Interviewer: What chemical problem does this site pose? The target is a bacterial RNA methyltransferase, or perhaps one domain of it. The binder is a small helical protein of 83 residues.

Designer: The site mixes two characters. Its strands present a greasy surface of methionine, isoleucine, valine and tryptophan, while lysines and arginines lie around it. A binder must bury oily side chains without stranding charge, and also find partners for those positive groups. The structures and the outcomes discussed here are all computed, not measured in experiments.

Interviewer: These are the two chains we start from.
Target sequence: MVYDQNLELAIDGVCNRWRGLKKKSMFGGIGYLLNGNMAFGIWQDHLVVRCGPKPYQECLEKDHTRVFDVTGRVMKGWVMVAPAGWAKTATLKAWMEIGRSFAKTLPPK
Starting binder: HLSFPEKLYRFLLNVNPFFLYLIFDETEEMIDNIRYGARKMAEKYGGSREFADAFVDELAKVMRKDPISKESIEEAYRKALNQ

Structure prediction before any mutation:
Amino acid sequence: MVYDQNLELAIDGVCNRWRGLKKKSMFGGIGYLLNGNMAFGIWQDHLVVRCGPKPYQECLEKDHTRVFDVTGRVMKGWVMVAPAGWAKTATLKAWMEIGRSFAKTLPPK
Amino acid sequence: HLSFPEKLYRFLLNVNPFFLYLIFDETEEMIDNIRYGARKMAEKYGGSREFADAFVDELAKVMRKDPISKESIEEAYRKALNQ
């Protein structure tokens, strides 16, 4: 098991009625795609959020966030949220809405 | 006690290049990021940059044609070891 199942359950509980969202399980994590564009996902015990370039700096200033750099390079517009930052449903949902909002701006794939 | 080739192989399996297909829109962009990461690992662990580049070159051949699998990562590893 390479990703946090409690995080998966929490995300699924928040977004179960969100339209256009498809869950894709993959080796190493889970992605949640809005019309083919990843909005948020799971990497190990961290929530991955595609916040986009405009909110990026503000998101990084929040508690329990860090850069997304799994390839050894920082991915601008993406953040990772540690367990303390997604443990409460309201805070988790706020992060998920950030990713959802950015993904809505992208062309469908 | 893992060698650098084994560390890079495990890194690529654990980072899961398949996950990266969800992040990147362009195959060449994805290859560039994987290469950057492989070279950083060579620097970090005192490993061969030539091996890192060879491994990524073999992966890139597959990525330009087909989705990467565990089997294709293993085959690229084996080919890079023989160079």

Designer: In the starting model, Phe18, Phe19, Leu22 and Ile23 on the binder's helix 2 cover the target's greasy strands. Phe11, Phe24, Asn33 and Tyr36 sit nearer the rim, and the binder's Asp25 forms a salt bridge with the target's Lys109.

Interviewer: Take helix 3 first. What does Tyr36→Val do?

Designer: It ranks worse, so the starting design stays the best design so far. Tyr36 lies against the target's Arg73, and the model cannot place Val36 there with any certainty. Valine is smaller and has no aromatic ring, which probably leaves the arginine poorly covered.

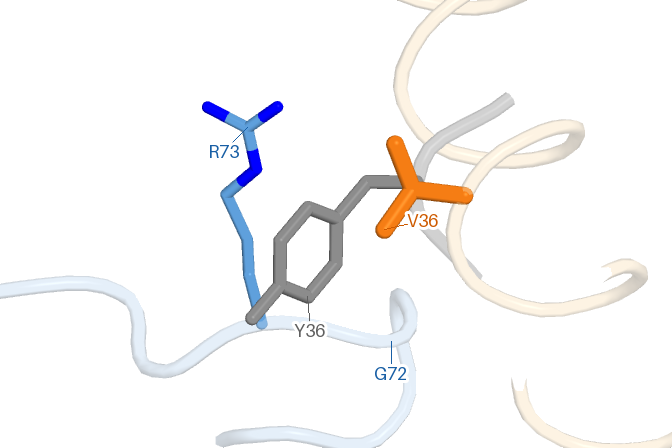
Tyr36→Val in close-up, with the old side chain in gray, the new one in orange and the target's Gly72 and Arg73 in blue. Each close-up shows one of several predicted models, with close polar atoms joined by dashes; some don't hold up in repeat predictions, and the text doesn't count them.

Interviewer: And Phe19→Ala, on helix 2?

Designer: This variant underperforms in silico and is set aside. Phe19 rests on the target's Met26 and Met38, in the greasy part of the site. Alanine keeps the nonpolar character but loses most of the bulk, and its position is no longer predicted confidently. The likely cost is a poorly filled surface.

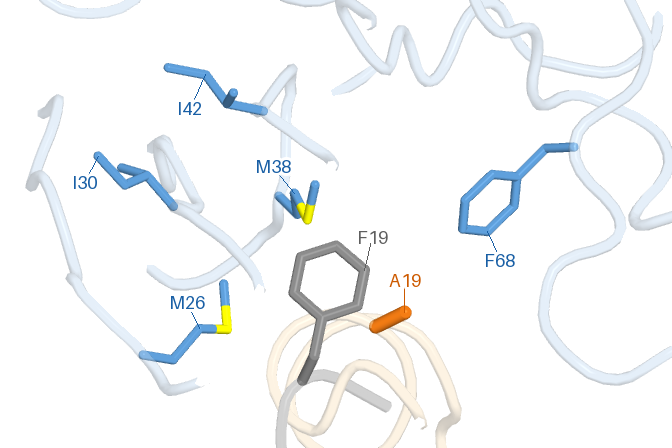
Phe19→Ala, with the variant laid onto the earlier design's pose, near the target's Met26, Ile30, Met38, Ile42 and Phe68.

Interviewer: Back to position 36, this time with a larger ring: Tyr36→Trp.

Designer: Predicted affinity falls, and the starting design is kept. The tyrosine's contact with the target's Arg73 is not reliably reproduced by Trp36. Since tryptophan is also aromatic, a ring alone does not seem to be enough; its greater size may be the difficulty.

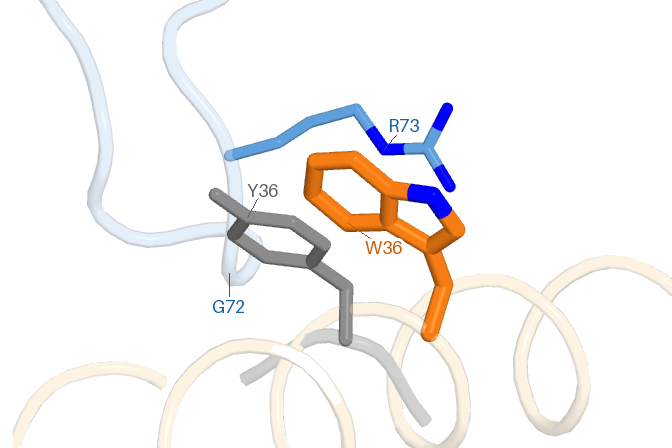
Tyr36→Trp beside the target's Gly72 and Arg73.

Interviewer: What about Phe24→Trp, in the loop after helix 2?

Designer: That substitution is expected to hurt, so it is not carried forward. Phe24 covers the target's Met75, whereas the model gives no dependable placement for Trp24. Both side chains are aromatic and largely nonpolar, so the larger size of tryptophan is the plainest suspect.

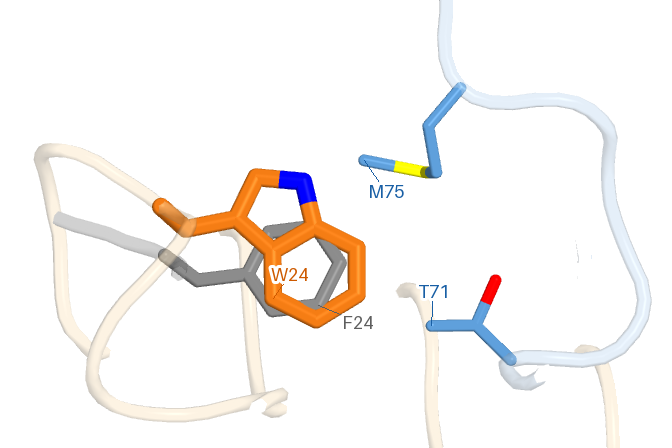
Phe24→Trp near the target's Thr71 and Met75.

Interviewer: Asn33→Asp puts a negative charge on helix 3. How does it fare?

Designer: It outperforms the starting design in silico and becomes the best design so far. Asn33 only packs against the target's Arg73. Asp33 keeps that contact, adds a salt bridge to the same arginine and hydrogen-bonds to the target's Thr71. Opposite charges meeting is a reasonable explanation.

Other contacts shift too. The binder's Asp25 gains a salt bridge with the target's Arg50, and Ile23 reaches Met75, while Phe19, Leu20 and Leu22 each lose one packing contact.

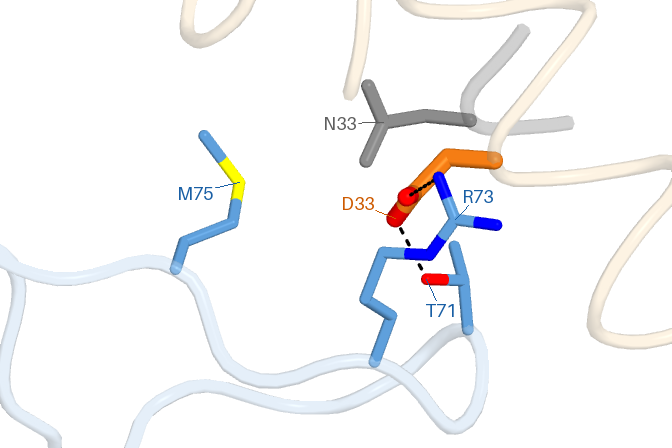
Asn33→Asp with the target's Thr71, Arg73 and Met75.

Interviewer: With Asp33 in place, consider Phe11→Trp on helix 1.

Designer: It ranks far better, and Trp11 is carried forward alongside Asp33. Phe11 already packs on the target's Thr71, and Trp11 does the same, perhaps with more surface to offer. Nearby, the backbone of the binder's Val15 gains a hydrogen bond to the target's Trp43, and Leu20 packs on Thr71 again. These changes fit the improvement, but they don't fully account for its size.

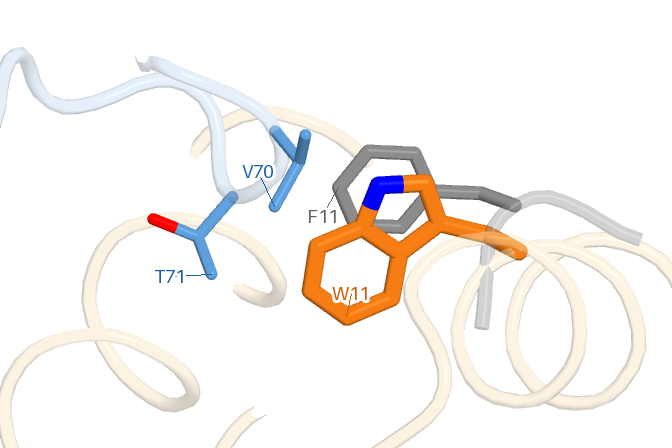
Phe11→Trp against the target's Val70 and Thr71.

Interviewer: Next is Val15→Thr, one turn further along helix 1.

Designer: Predicted affinity falls, so Val15 stays. Its side chain packs on the target's Val70 and Thr71, and that packing disappears with threonine. The hydrogen bond to Trp43 survives, as it comes from the binder's backbone. Elsewhere, Asn16 gains a hydrogen bond to the backbone of the target's Gly28, and Leu20 touches Phe68. Those gains evidently don't compensate, probably because threonine is more polar than valine and suits a greasy contact less well.

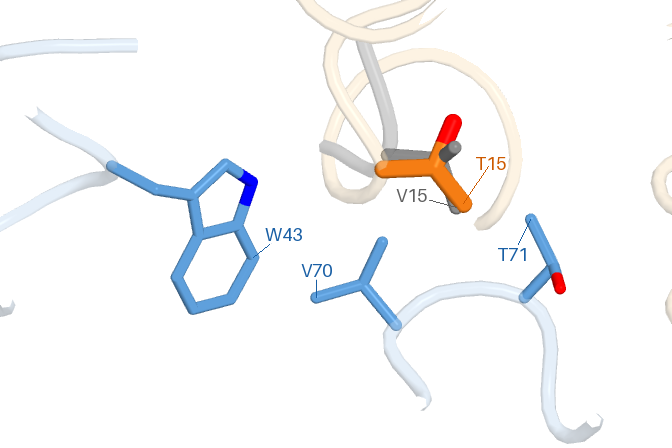
Val15→Thr near the target's Trp43, Val70 and Thr71.

Interviewer: Ile23→Val trims a side chain in the middle of helix 2. What is the result?

Designer: This one is expected to help, and Val23 joins the best design so far. Ile23 packs on the target's Met38, Phe68, Met75 and Trp78, and Val23 keeps all four contacts. Valine is just as greasy but slightly smaller, so an easier fit is possible. The contact list itself shows no difference that would explain the gain.

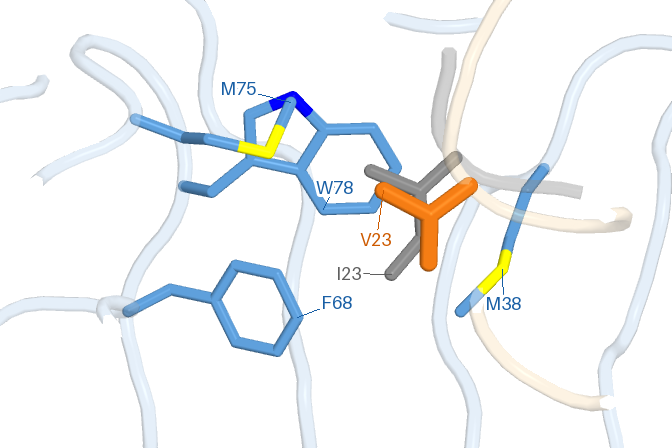
Ile23→Val among the target's Met38, Phe68, Met75 and Trp78.

Interviewer: Position 36 again: Tyr36→His.

Designer: It ranks far worse, and tyrosine remains. In the current best design, Tyr36 packs on both Gly72 and Arg73 of the target. His36 makes only a marginal contact with Arg73, and the binder's Val15 also loses its packing on Thr71. Histidine is smaller and more polar than tyrosine, and may carry some positive charge, a poor match for an arginine.

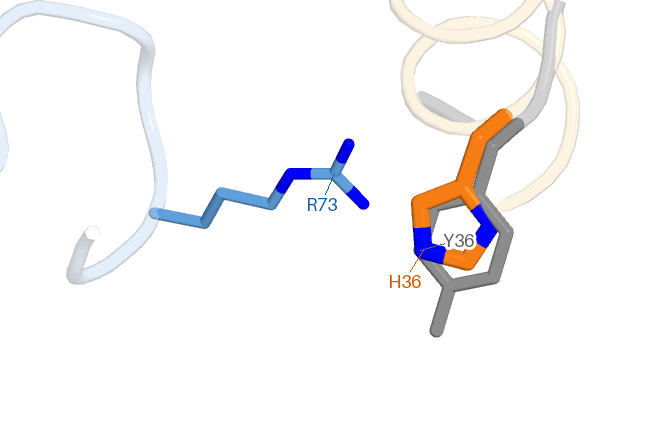
Tyr36→His beside the target's Arg73, with the old binder laid onto the new pose.

Interviewer: Leu20→Ile, on helix 2, seems a very conservative substitution.

Designer: Even so, it underperforms by a wide margin in silico, and Leu20 is retained. Leucine packs on the target's Thr71, but Ile20 has no reliably predicted position. The two side chains match in size and greasiness, so only their branching differs. The contacts don't reveal why that should matter so much.

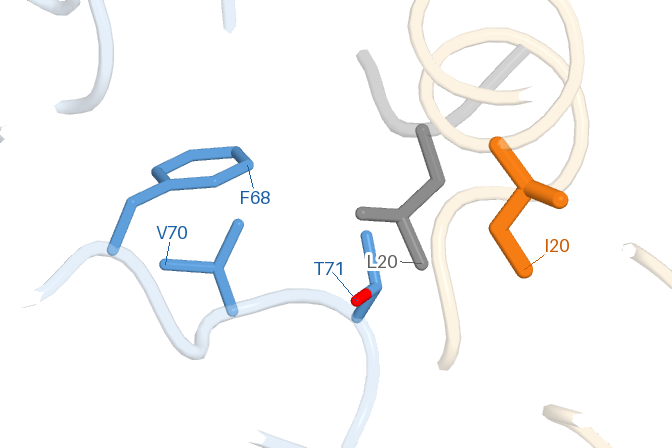
Leu20→Ile near the target's Phe68, Val70 and Thr71.

Interviewer: How about Tyr36→Arg?

Designer: Predicted affinity falls sharply, so this variant is dropped. Tyr36 covers the target's Gly72 and Arg73; Arg36 instead brings a second positive charge close to Arg73. Repulsion between like charges is the likely problem. The binder's Phe19 also loses its contact with the target's Gly29.

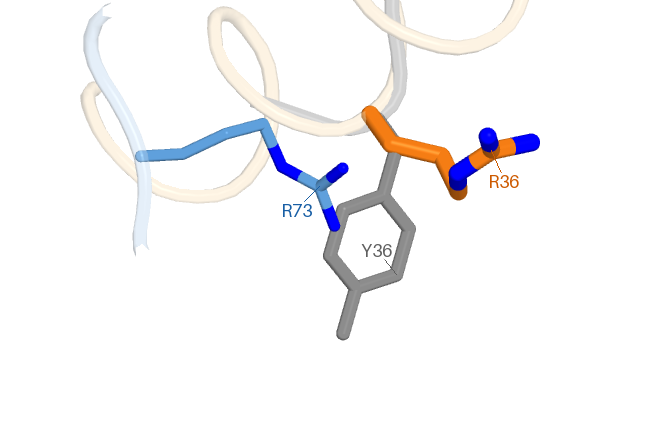
Tyr36→Arg and the target's Arg73, with the old binder laid onto the new pose.

Interviewer: Val23→Gly strips that helix 2 position of its side chain altogether.

Designer: The variant ranks far worse, and Val23 stays. Valine touches the target's Met38, Phe68, Met75 and Trp78. Glycine has no side chain to cover them, and the model is unsure of the arrangement here. Lost greasy contact is the simplest reading.

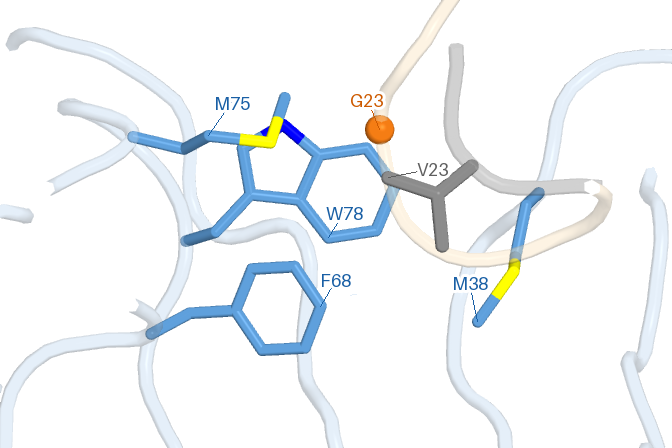
Val23→Gly, with the variant laid onto the earlier design's pose, near the target's Met38, Phe68, Met75 and Trp78.

Interviewer: And Tyr36→Thr?

Designer: It is expected to hurt badly, and the best design so far is unchanged. Tyrosine's packing on the target's Gly72 and Arg73 gives way to a threonine that cannot be positioned with confidence. Threonine is small and has no ring, so it probably covers too little of the arginine.

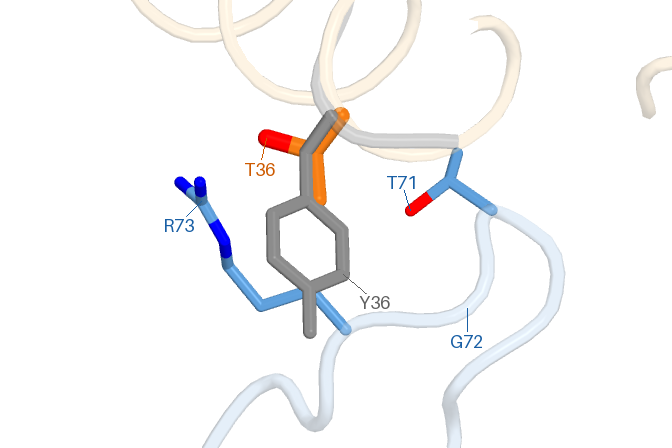
Tyr36→Thr, with the variant laid onto the earlier design's pose, beside the target's Thr71, Gly72 and Arg73.

Interviewer: Phe19→Lys places a positive charge on helix 2. What follows?

Designer: A large drop in predicted affinity, so Phe19 is kept. By now Phe19 packs on seven target residues: Gly29, Ile30, Met38, Ile42, Trp43, Val48 and Phe68. No trustworthy placement emerges for Lys19. Burying a charge against such a greasy surface is presumably costly.

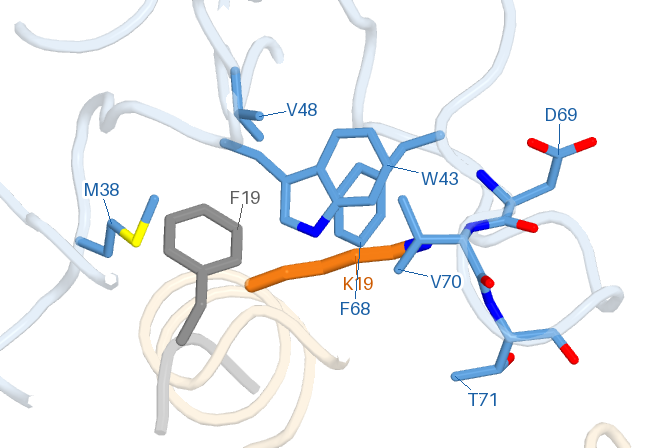
Phe19→Lys, with the variant laid onto the earlier design's pose, among the target's Met38, Trp43, Val48, Phe68, Asp69, Val70 and Thr71.

Interviewer: Return to the loop for Phe24→Tyr.

Designer: It ranks better, so Tyr24 joins Trp11, Val23 and Asp33 in the best design so far. Phe24 and Tyr24 both pack on the target's Met75. Tyrosine keeps the ring and adds a polar hydroxyl, which this spot appears to accept. The contacts don't explain the gain, since two are lost elsewhere: Val15's packing on Thr71 and Asp33's hydrogen bond to that same residue.

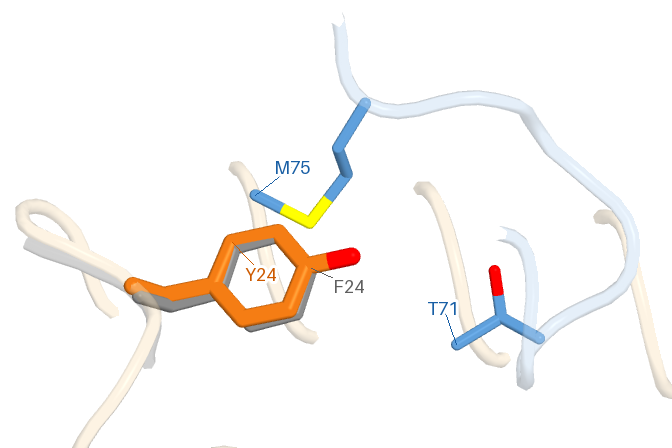
Phe24→Tyr near the target's Thr71 and Met75.

Interviewer: Now the opposite charge at position 19: Phe19→Glu.

Designer: This variant falls far behind in silico, and Phe19 remains. The phenylalanine lies against the target's Gly29, Met38, Ile42, Trp43, Val48 and Phe68, while Glu19 gets no clear pose. Lysine fares badly here in prediction as well, so the trouble is probably charge of either sign on a greasy surface.

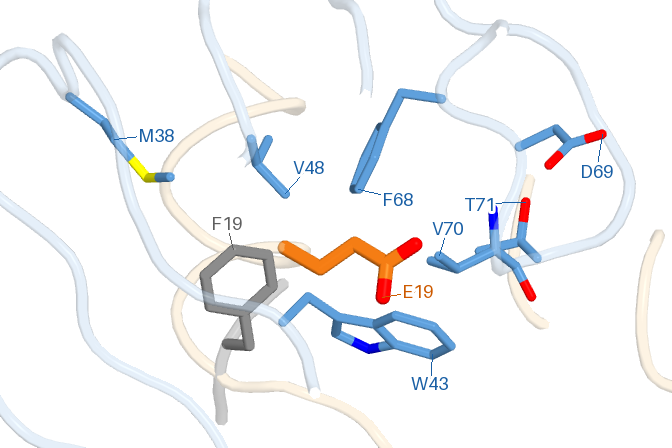
Phe19→Glu, with the variant laid onto the earlier design's pose, among the target's Met38, Trp43, Val48, Phe68, Asp69, Val70 and Thr71.

Interviewer: What does Asp33→Asn do, restoring the original residue in the improved background?

Designer: It ranks worse, so Asp33 stays. Asparagine still packs on the target's Thr71 but loses both the packing and the salt bridge with Arg73. Asparagine is nearly the same size as aspartate but uncharged, so the missing charge is the likely reason. This mirrors the earlier substitution in the other direction.

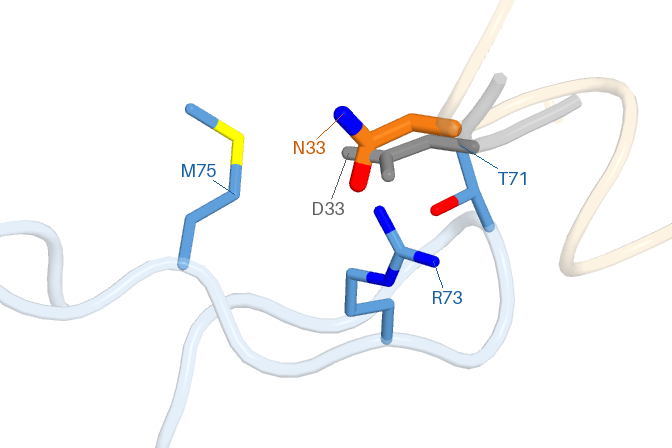
Asp33→Asn beside the target's Thr71, Arg73 and Met75.

Interviewer: Which design stands as the overall best?

Designer: The one carrying Phe11→Trp, Ile23→Val, Phe24→Tyr and Asn33→Asp. It ranks far better than the starting design, and its interface is predicted confidently.
Final binder: HLSFPEKLYRWLLNVNPFFLYLVYDETEEMIDDIRYGARKMAEKYGGSREFADAFVDELAKVMRKDPISKESIEEAYRKALNQ

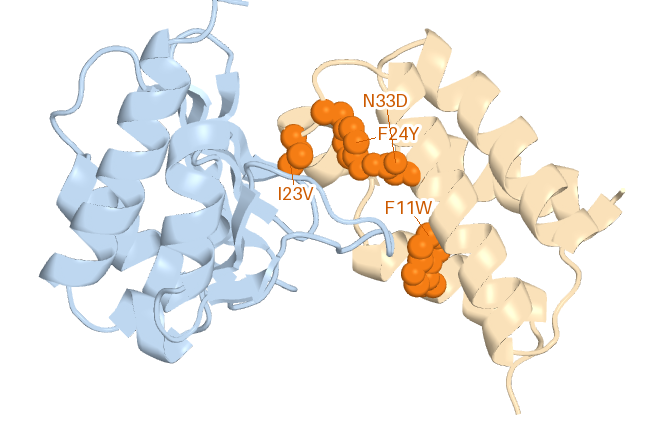
The whole final complex, with the target in pale blue, the binder in pale orange and the side chains that differ from the start as orange spheres.

Interviewer: So what does this target want from a binder?

Designer: The predictions favor a greasy center on helix 2. Position 19 wants a large nonpolar ring: alanine, lysine and glutamate all rank worse. Position 23 wants a compact greasy side chain, with valine ahead of isoleucine and glycine far behind. Leucine is preferred over isoleucine at position 20, for reasons that remain unclear, and at position 15 valine is favored over threonine.

Around the target's Arg73, the needs are more specific. Position 33 favors a negative charge, supported by substitutions in both directions. Position 36 favors tyrosine over all five alternatives tried; small side chains, a bulkier ring and added positive charge are best avoided there.

At the rim, tryptophan is favored at position 11 and tyrosine at position 24, where tryptophan ranks worse than phenylalanine. Those preferences are clearer than their causes. Asp25 is never varied, but its modelled salt bridges with the target's Arg50 and Lys109 make it a sensible residue to keep.